Engineer: The target is a transglycosylase SLT domain-containing protein, possibly just one domain of it: MFIDLPIHDGLPTQPLSHQERCTAVNIAAQDKNVPRDYLNLLIISEGGKKGTAQQNANKSWDLGPAQVNTIHKKHIEKHYPDKTWRDVAYDTQLNINISADIFRGCLVHKTVNWNIWEAVGCYNSKTVKHKTNYLLRTMSVWDRIKKSPAESCRNYW

The starting design is an 87-residue minibinder: MKKPSSVSAEKFVSLFLKISSPSSYESVTDEDIKALEIIQSEYEAGDGDEPVQLLTDDPNDYVVLSADFMDYLFSKYKRYLEWKKNR

Predicted structure:
Amino acid sequence: MFIDLPIHDGLPTQPLSHQERCTAVNIAAQDKNVPRDYLNLLIISEGGKKGTAQQNANKSWDLGPAQVNTIHKKHIEKHYPDKTWRDVAYDTQLNINISADIFRGCLVHKTVNWNIWEAVGCYNSKTVKHKTNYLLRTMSVWDRIKKSPAESCRNYW
Amino acid sequence: MKKPSSVSAEKFVSLFLKISSPSSYESVTDEDIKALEIIQSEYEAGDGDEPVQLLTDDPNDYVVLSADFMDYLFSKYKRYLEWKKNR
Repeated sequence: MFIDLPIHDGLPTQPLSHQERCTAVNIAAQDKNVPRDYLNLLIISEGGKKGTAQQNANKSWDLGPAQVNTIHKKHIEKHYPDKTWRDVAYDTQLNINISADIFRGCLVHKTVNWNIWEAVGCYNSKTVKHKTNYLLRTMSVWDRIKKSPAESCRNYW
Repeated sequence: MKKPSSVSAEKFVSLFLKISSPSSYESVTDEDIKALEIIQSEYEAGDGDEPVQLLTDDPNDYVVLSADFMDYLFSKYKRYLEWKKNR
């Protein structure tokens, strides 16, 4: 499924509307049994657009709206066998479905055990330093969403 | 801006994770409780007009805890205290 195609040099970004994000978030949260508001928090905190592609120091890539990391290759190949890395970067519903899969994996992990904020931190990293920094950023996003009806997914389907 | 909290952002995140879920309540220490009470006192002294600010590793950067987030935090602390009372 995921042949190592060079993504970073030729992927123009496309804007992601609140409507498109929230439609995908609401569907993914229902389908994957994860809390909608916290999935939305993760997507906004990652800040990606359609086609956003960023390479990490370890040569992996973060792709699309939720910045899905290519380390999840085996999961994606198993559950979405007809999809490509380009699809992960541009297909908002696919990207956010995979993000919800990752978040669900964090929620059910024995070291997290449904502690929602541990799961939010786990989404980015399990190390103390990376988890701390991510949580500090997501707390700021959490406050912003509560003040902004346009960013909330409660009014979109 | 008033001076930042004596509780660092790293310490705050650690204690927040512990009180945010009953599965972590057994790991709450007396030191965690003291730090949370310091934050509560600083928040009450600001009377909602001056948010609590936490120092990070970057001396030019602060984490600001909004009033809404403080309300959320103390709802979690209240649930922890009720658990501790009834265990």

Where does it sit?

Analyst: On a mostly helical patch of the target that includes Trp117, Leu135, Leu136 and Met139, beside a loop carrying Asn115. All the structures and binding effects here are computed, not measured.

Engineer: Binder Leu17 rests against target Trp117, Glu118 and Leu135, and its backbone hydrogen-bonds to Asn115. With L17R, is predicted binding tightened or loosened?

Analyst: Greatly loosened, by the look of it. No reliable bound arrangement emerges. A long, charged arginine probably fits this largely greasy spot poorly.

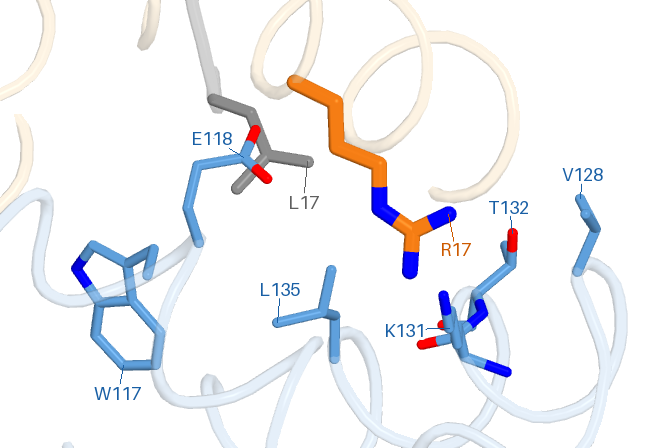
L17R, with the old side chain gray, the new one orange, and target residues including Trp117, Glu118 and Leu135 blue. Here and below, any dashes link polar atoms that lie close in one sampled model; the text follows the consensus of the predictions, so the two can differ.

Engineer: Binder Val13 touches target Thr132, Leu135 and Leu136. If we swap in V13K, does the binder hold on any differently?

Analyst: Yes, its predicted hold is far weaker, and its placement becomes uncertain. Burying a charge between leucines is probably costly.

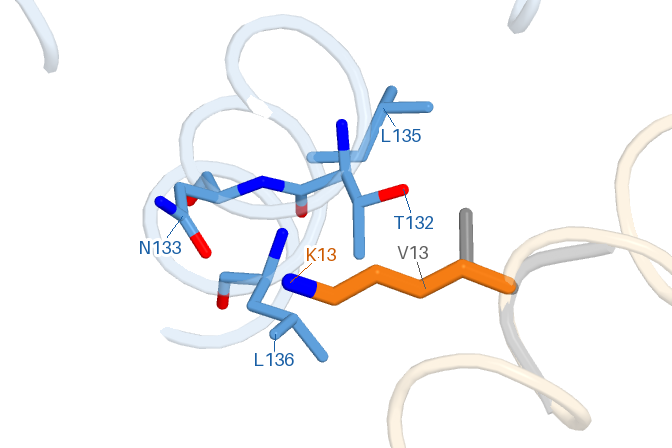
V13K overlaid on the earlier pose, near target Thr132, Leu135 and Leu136.

Engineer: Binder Phe69 lies against target Met139. Does the design bind better with F69M?

Analyst: No, it is predicted to bind worse. Methionine still reaches Met139, but a flexible chain may fill the space less well than a ring.

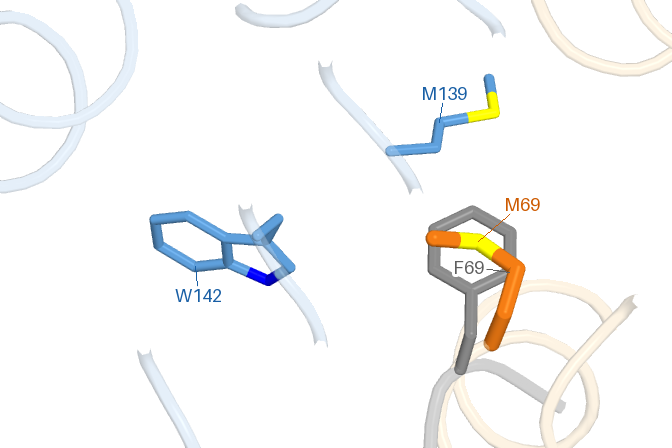
F69M beside target Met139 and Trp142.

Engineer: Binder Tyr80, in helix 4, has no lasting target contact. Does Y80F tighten or loosen binding?

Analyst: It tightens predicted binding, so this variant becomes the current lead. Phenylalanine makes no lasting contact either, leaving the gain unexplained.

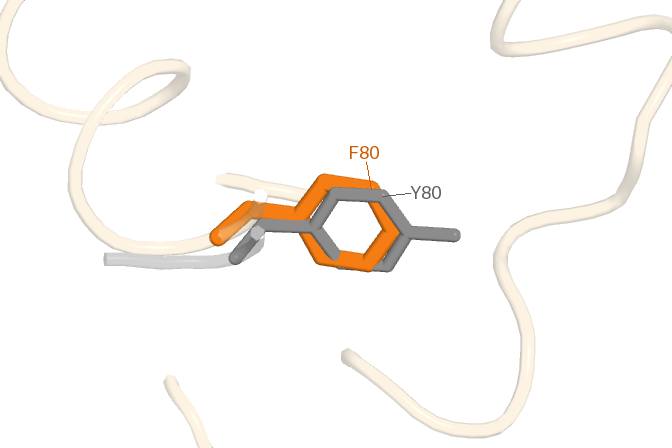
Y80F, with no target residue close enough to draw.

Engineer: In the current lead, Ser23 touches target Asn113 and hydrogen-bonds to its backbone. Does S23K change the hold?

Analyst: Yes, the modelled hold weakens. Lysine still touches and hydrogen-bonds to Asn113, but no longer to its backbone, which short serine may reach more comfortably.

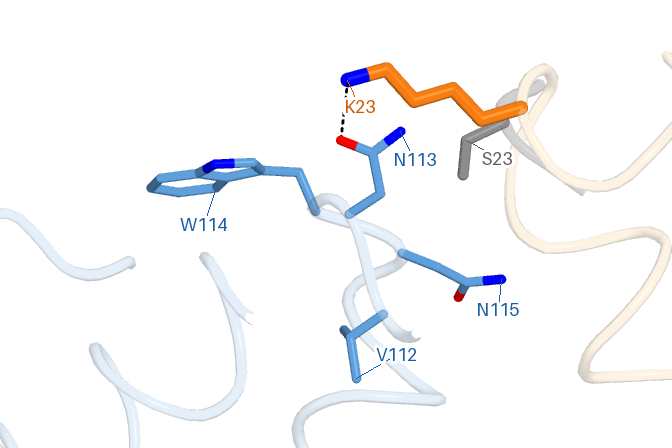
S23K beside target Val112, Asn113, Trp114 and Asn115.

Engineer: The current lead's Phe69 meets both Met139 and Trp142 of the target. Is binding better with F69V?

Analyst: No, far worse in the prediction. Valine keeps only Trp142, and binder Tyr72 loses its hydrogen bond to target Tyr38. Along with the methionine result, this suggests the position needs a broad ring.

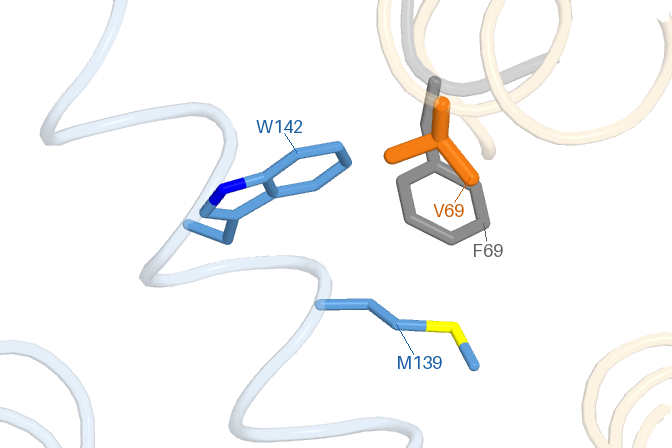
F69V beside target Met139 and Trp142.

Engineer: This round combines F16P, D57L and Y72V. Binder Phe16 touches target Trp117 and Met139, and binder Asp57 forms a salt bridge with target Lys129. Binder Tyr72 hydrogen-bonds to target Tyr38 and Trp117 and leans on Trp117 and Trp142. Tightened or loosened?

Analyst: Predicted binding loosens sharply, with no dependable placement. Two aromatic rings and a charge vanish, and proline may distort helix 1, but their effects can't be separated.

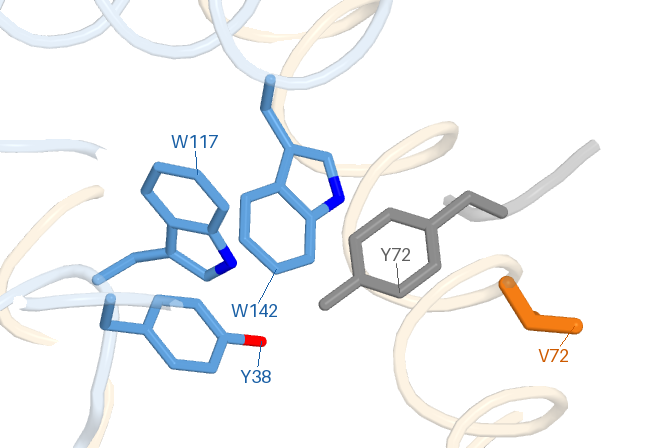
Y72V near target Tyr38, Trp117 and Trp142.

Engineer: Binder Ser20 hydrogen-bonds to target Asn115. Binder Asp68 pairs with target Lys147 but lies near the target's like-charged Asp143, and binder Phe69 covers target Met139 and Trp142. Do S20H, D68N and F69E together alter the hold?

Analyst: Yes, it is computed to be far weaker, with no trustworthy pose. Putting a charge on the hydrophobic patch is a plausible cause, though it isn't isolated.

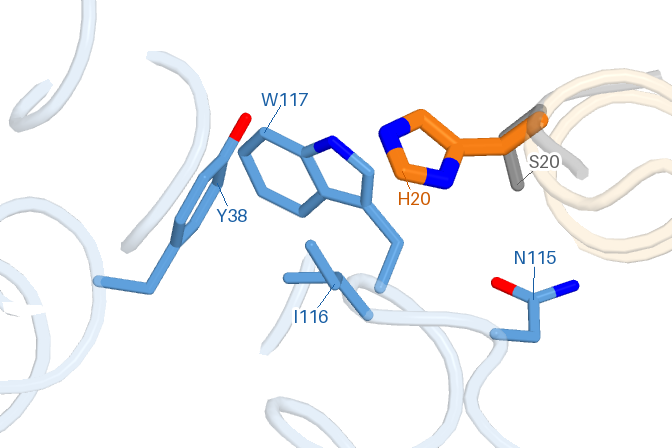
S20H overlaid on the earlier pose, near target Tyr38, Asn115 and Trp117.

Engineer: Back to binder Leu17, among target Trp117, Glu118 and Leu135. Does L17F bind better?

Analyst: No, it is predicted to be far worse, and the binder can't be placed reliably. Since arginine also fares badly, leucine's size and shape seem to matter beyond its greasiness.

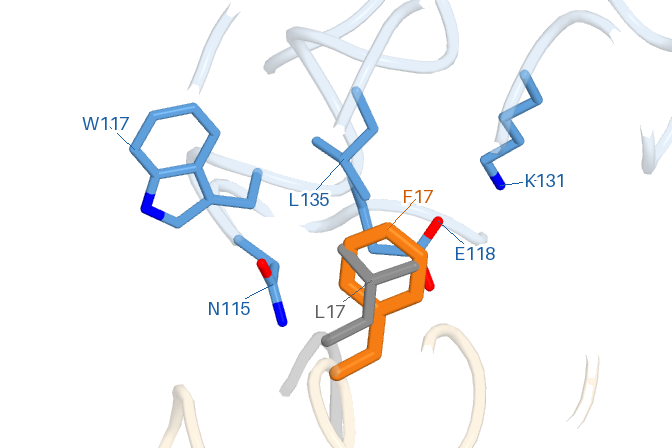
L17F near target Trp117, Glu118 and Leu135.

Engineer: Binder Val63, on strand 2, touches target Leu136. With V63L, is binding tightened or loosened?

Analyst: Much loosened, in the model. Leucine still touches Leu136, so the contacts don't explain it. Valine's branching near the backbone may suit the strand better.

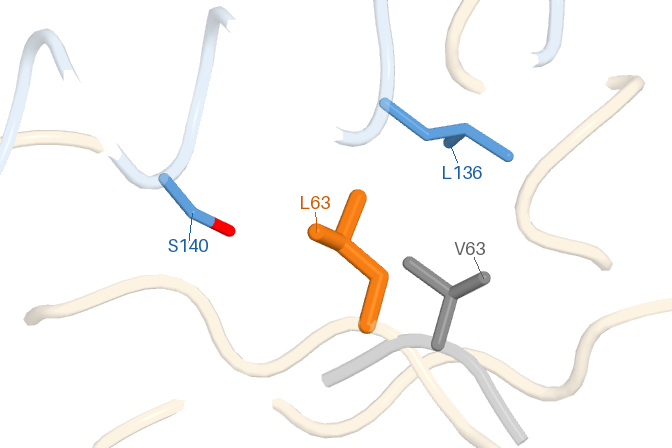
V63L beside target Leu136 and Ser140.

Engineer: Binder Tyr25 and Asp47 have no stable target contacts, while Asp68 sits by target Lys147 and Asp143. If we swap in Y25F, D47G and D68S, does the hold change?

Analyst: Yes, it is predicted to hold on better, and all three join Y80F in the current lead. Serine gives up the Lys147 salt bridge but hydrogen-bonds to Asp143. Relief of charge repulsion may help, though no single mutation can take the credit.

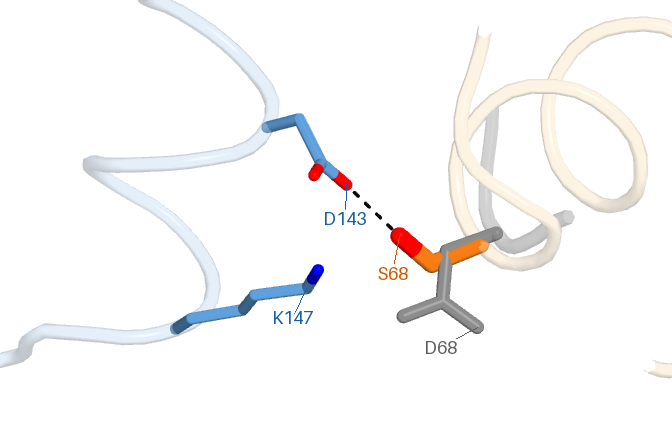
D68S beside target Asp143 and Lys147.

Engineer: Binder Gln40, in helix 3, has no persistent partner on the target. Is binding better with Q40L?

Analyst: No, predicted binding is far worse. Leucine has no partner either, so the contacts offer no explanation.

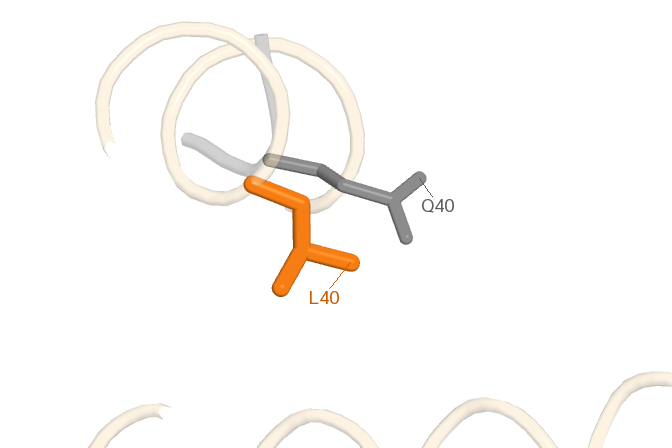
Q40L, with no target residue close enough to draw.

Engineer: Binder Phe12 grazes target Met139, binder Val13 meets target Thr132, Leu135 and Leu136, and binder Ser68 bonds to target Asp143. Do F12Y, V13N and S68R tighten or loosen binding?

Analyst: They loosen modelled binding greatly, leaving no credible pose. A polar residue at position 13 echoes V13K, but either other mutation could contribute.

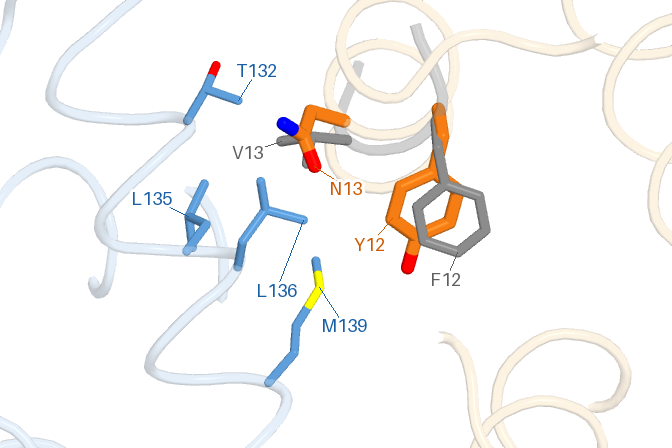
V13N and F12Y overlaid on the earlier pose, near target Thr132, Leu135, Leu136 and Met139.

Engineer: Binder Tyr72 lies against target Trp117 and Trp142, hydrogen-bonding to Tyr38 and Trp117. Does Y72W hold on any differently?

Analyst: Yes, its predicted grip weakens. The larger ring touches both tryptophans but makes neither hydrogen bond, suggesting that tyrosine's hydroxyl is useful. Binder Phe69 picks up contact with target Asp143, apparently without compensating.

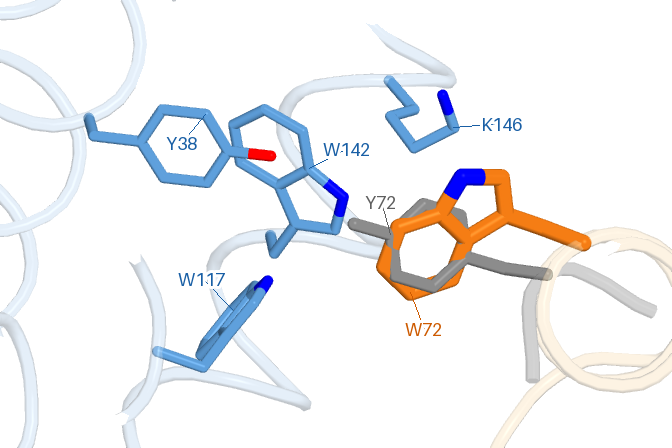
Y72W near target Tyr38, Trp117 and Trp142.

Engineer: Binder Asp57 pairs with target Lys129, binder Ser66 hydrogen-bonds to target Asp143, and Tyr72 has those same partners. Is binding better with D57L, S66F and Y72F?

Analyst: No, it is computed to be far worse. Binder Phe66 touches Asp143, Phe72 keeps both tryptophans, and Ala9 gains target Leu136. The old salt bridge and hydrogen bonds are gone, which together probably outweighs the added packing.

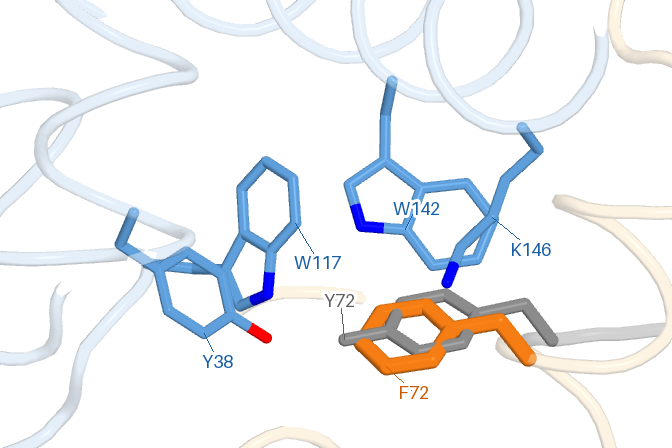
Y72F near target Tyr38, Trp117 and Trp142.

Engineer: S66N on its own replaces the binder's loop serine that bonds to target Asp143. Tightened or loosened?

Analyst: Strongly loosened, the prediction says. Asparagine keeps the hydrogen bond and also presses against Asp143, so no lost bond explains it. There may only be room for a small residue.

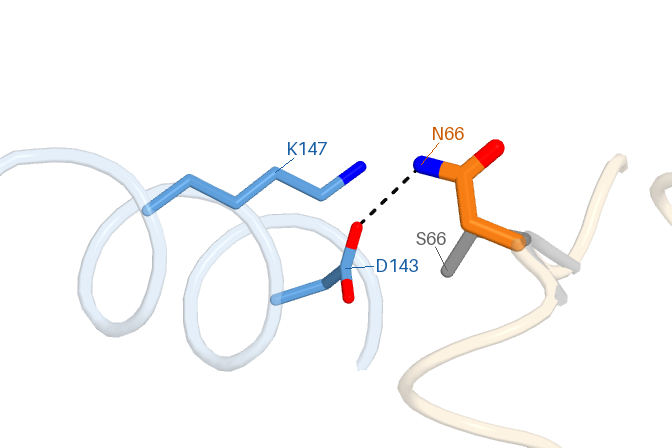
S66N beside target Asp143 and Lys147.

Engineer: Binder Ser24, in helix 2, hydrogen-bonds to target Asn115. Does swapping in S24N change the hold?

Analyst: Yes, the expected hold is far weaker. Asparagine only brushes target Asn115 and Glu118. Binder Leu17 also loses its backbone bond to Asn115, and binder Ser20 its contact with target Trp117. The extra bulk probably displaces these neighbours.

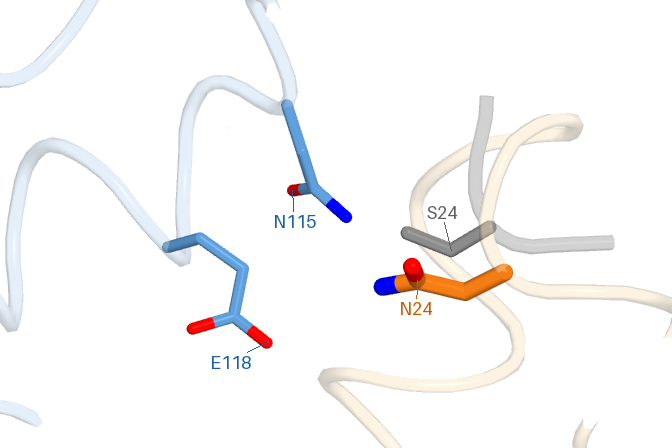
S24N beside target Asn115 and Glu118.

Engineer: Binder Leu65, on strand 2, makes no consistent target contact. Does the design bind better with L65I?

Analyst: Yes, far better in the prediction, making this the current lead. Isoleucine just skims target Leu136 and Met139. Binder Phe69 gains contact with target Trp117, while binder Ser68 loses its bond to target Asp143. Isoleucine may suit the strand and settle nearby packing, though its own light contacts hardly explain so large a gain.

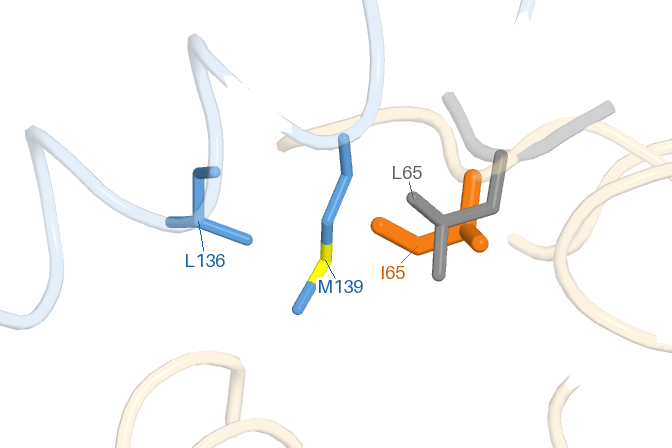
L65I beside target Leu136 and Met139.

Engineer: Which design is best overall?

Analyst: The one carrying Y25F, D47G, L65I, D68S and Y80F. It has a confidently modelled interface and is predicted to bind far better than the start: MKKPSSVSAEKFVSLFLKISSPSSFESVTDEDIKALEIIQSEYEAGGGDEPVQLLTDDPNDYVVISASFMDYLFSKYKRFLEWKKNR

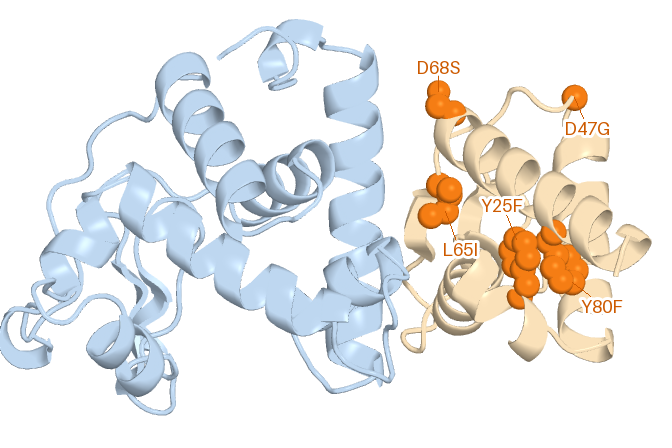
The final complex, with the target pale blue, the binder pale orange and side chains that differ from the start as orange spheres.

Engineer: What does this target want from a binder?

Analyst: The predictions favor a closely fitted hydrophobic centre. On the binder, that means aliphatic Val13 and Leu17 against target Leu135, with aromatic Phe12, Phe16, Phe69 and Tyr72 over the target's Trp117, Met139 and Trp142 patch. Tyr72 also supplies a hydrogen bond. The binder's strand does best with Val63 and Ile65, both branched near the backbone.

Around that centre, they favor small polar binder residues: Ser20 and Ser24 for target Asn115, Ser23 by target Asn113, and Ser66 for target Asp143. An acid at binder position 57, facing target Lys129, and a neutral residue at 68 also look suitable, though these and Ser20 change only alongside other mutations.

They disfavor charges in the hydrophobic centre, losing the ring at binder position 69, and bulkier side chains at 17, 23, 24, 63, 66 or 72. Even positions without target contacts, such as binder Gln40, can't be assumed free to change.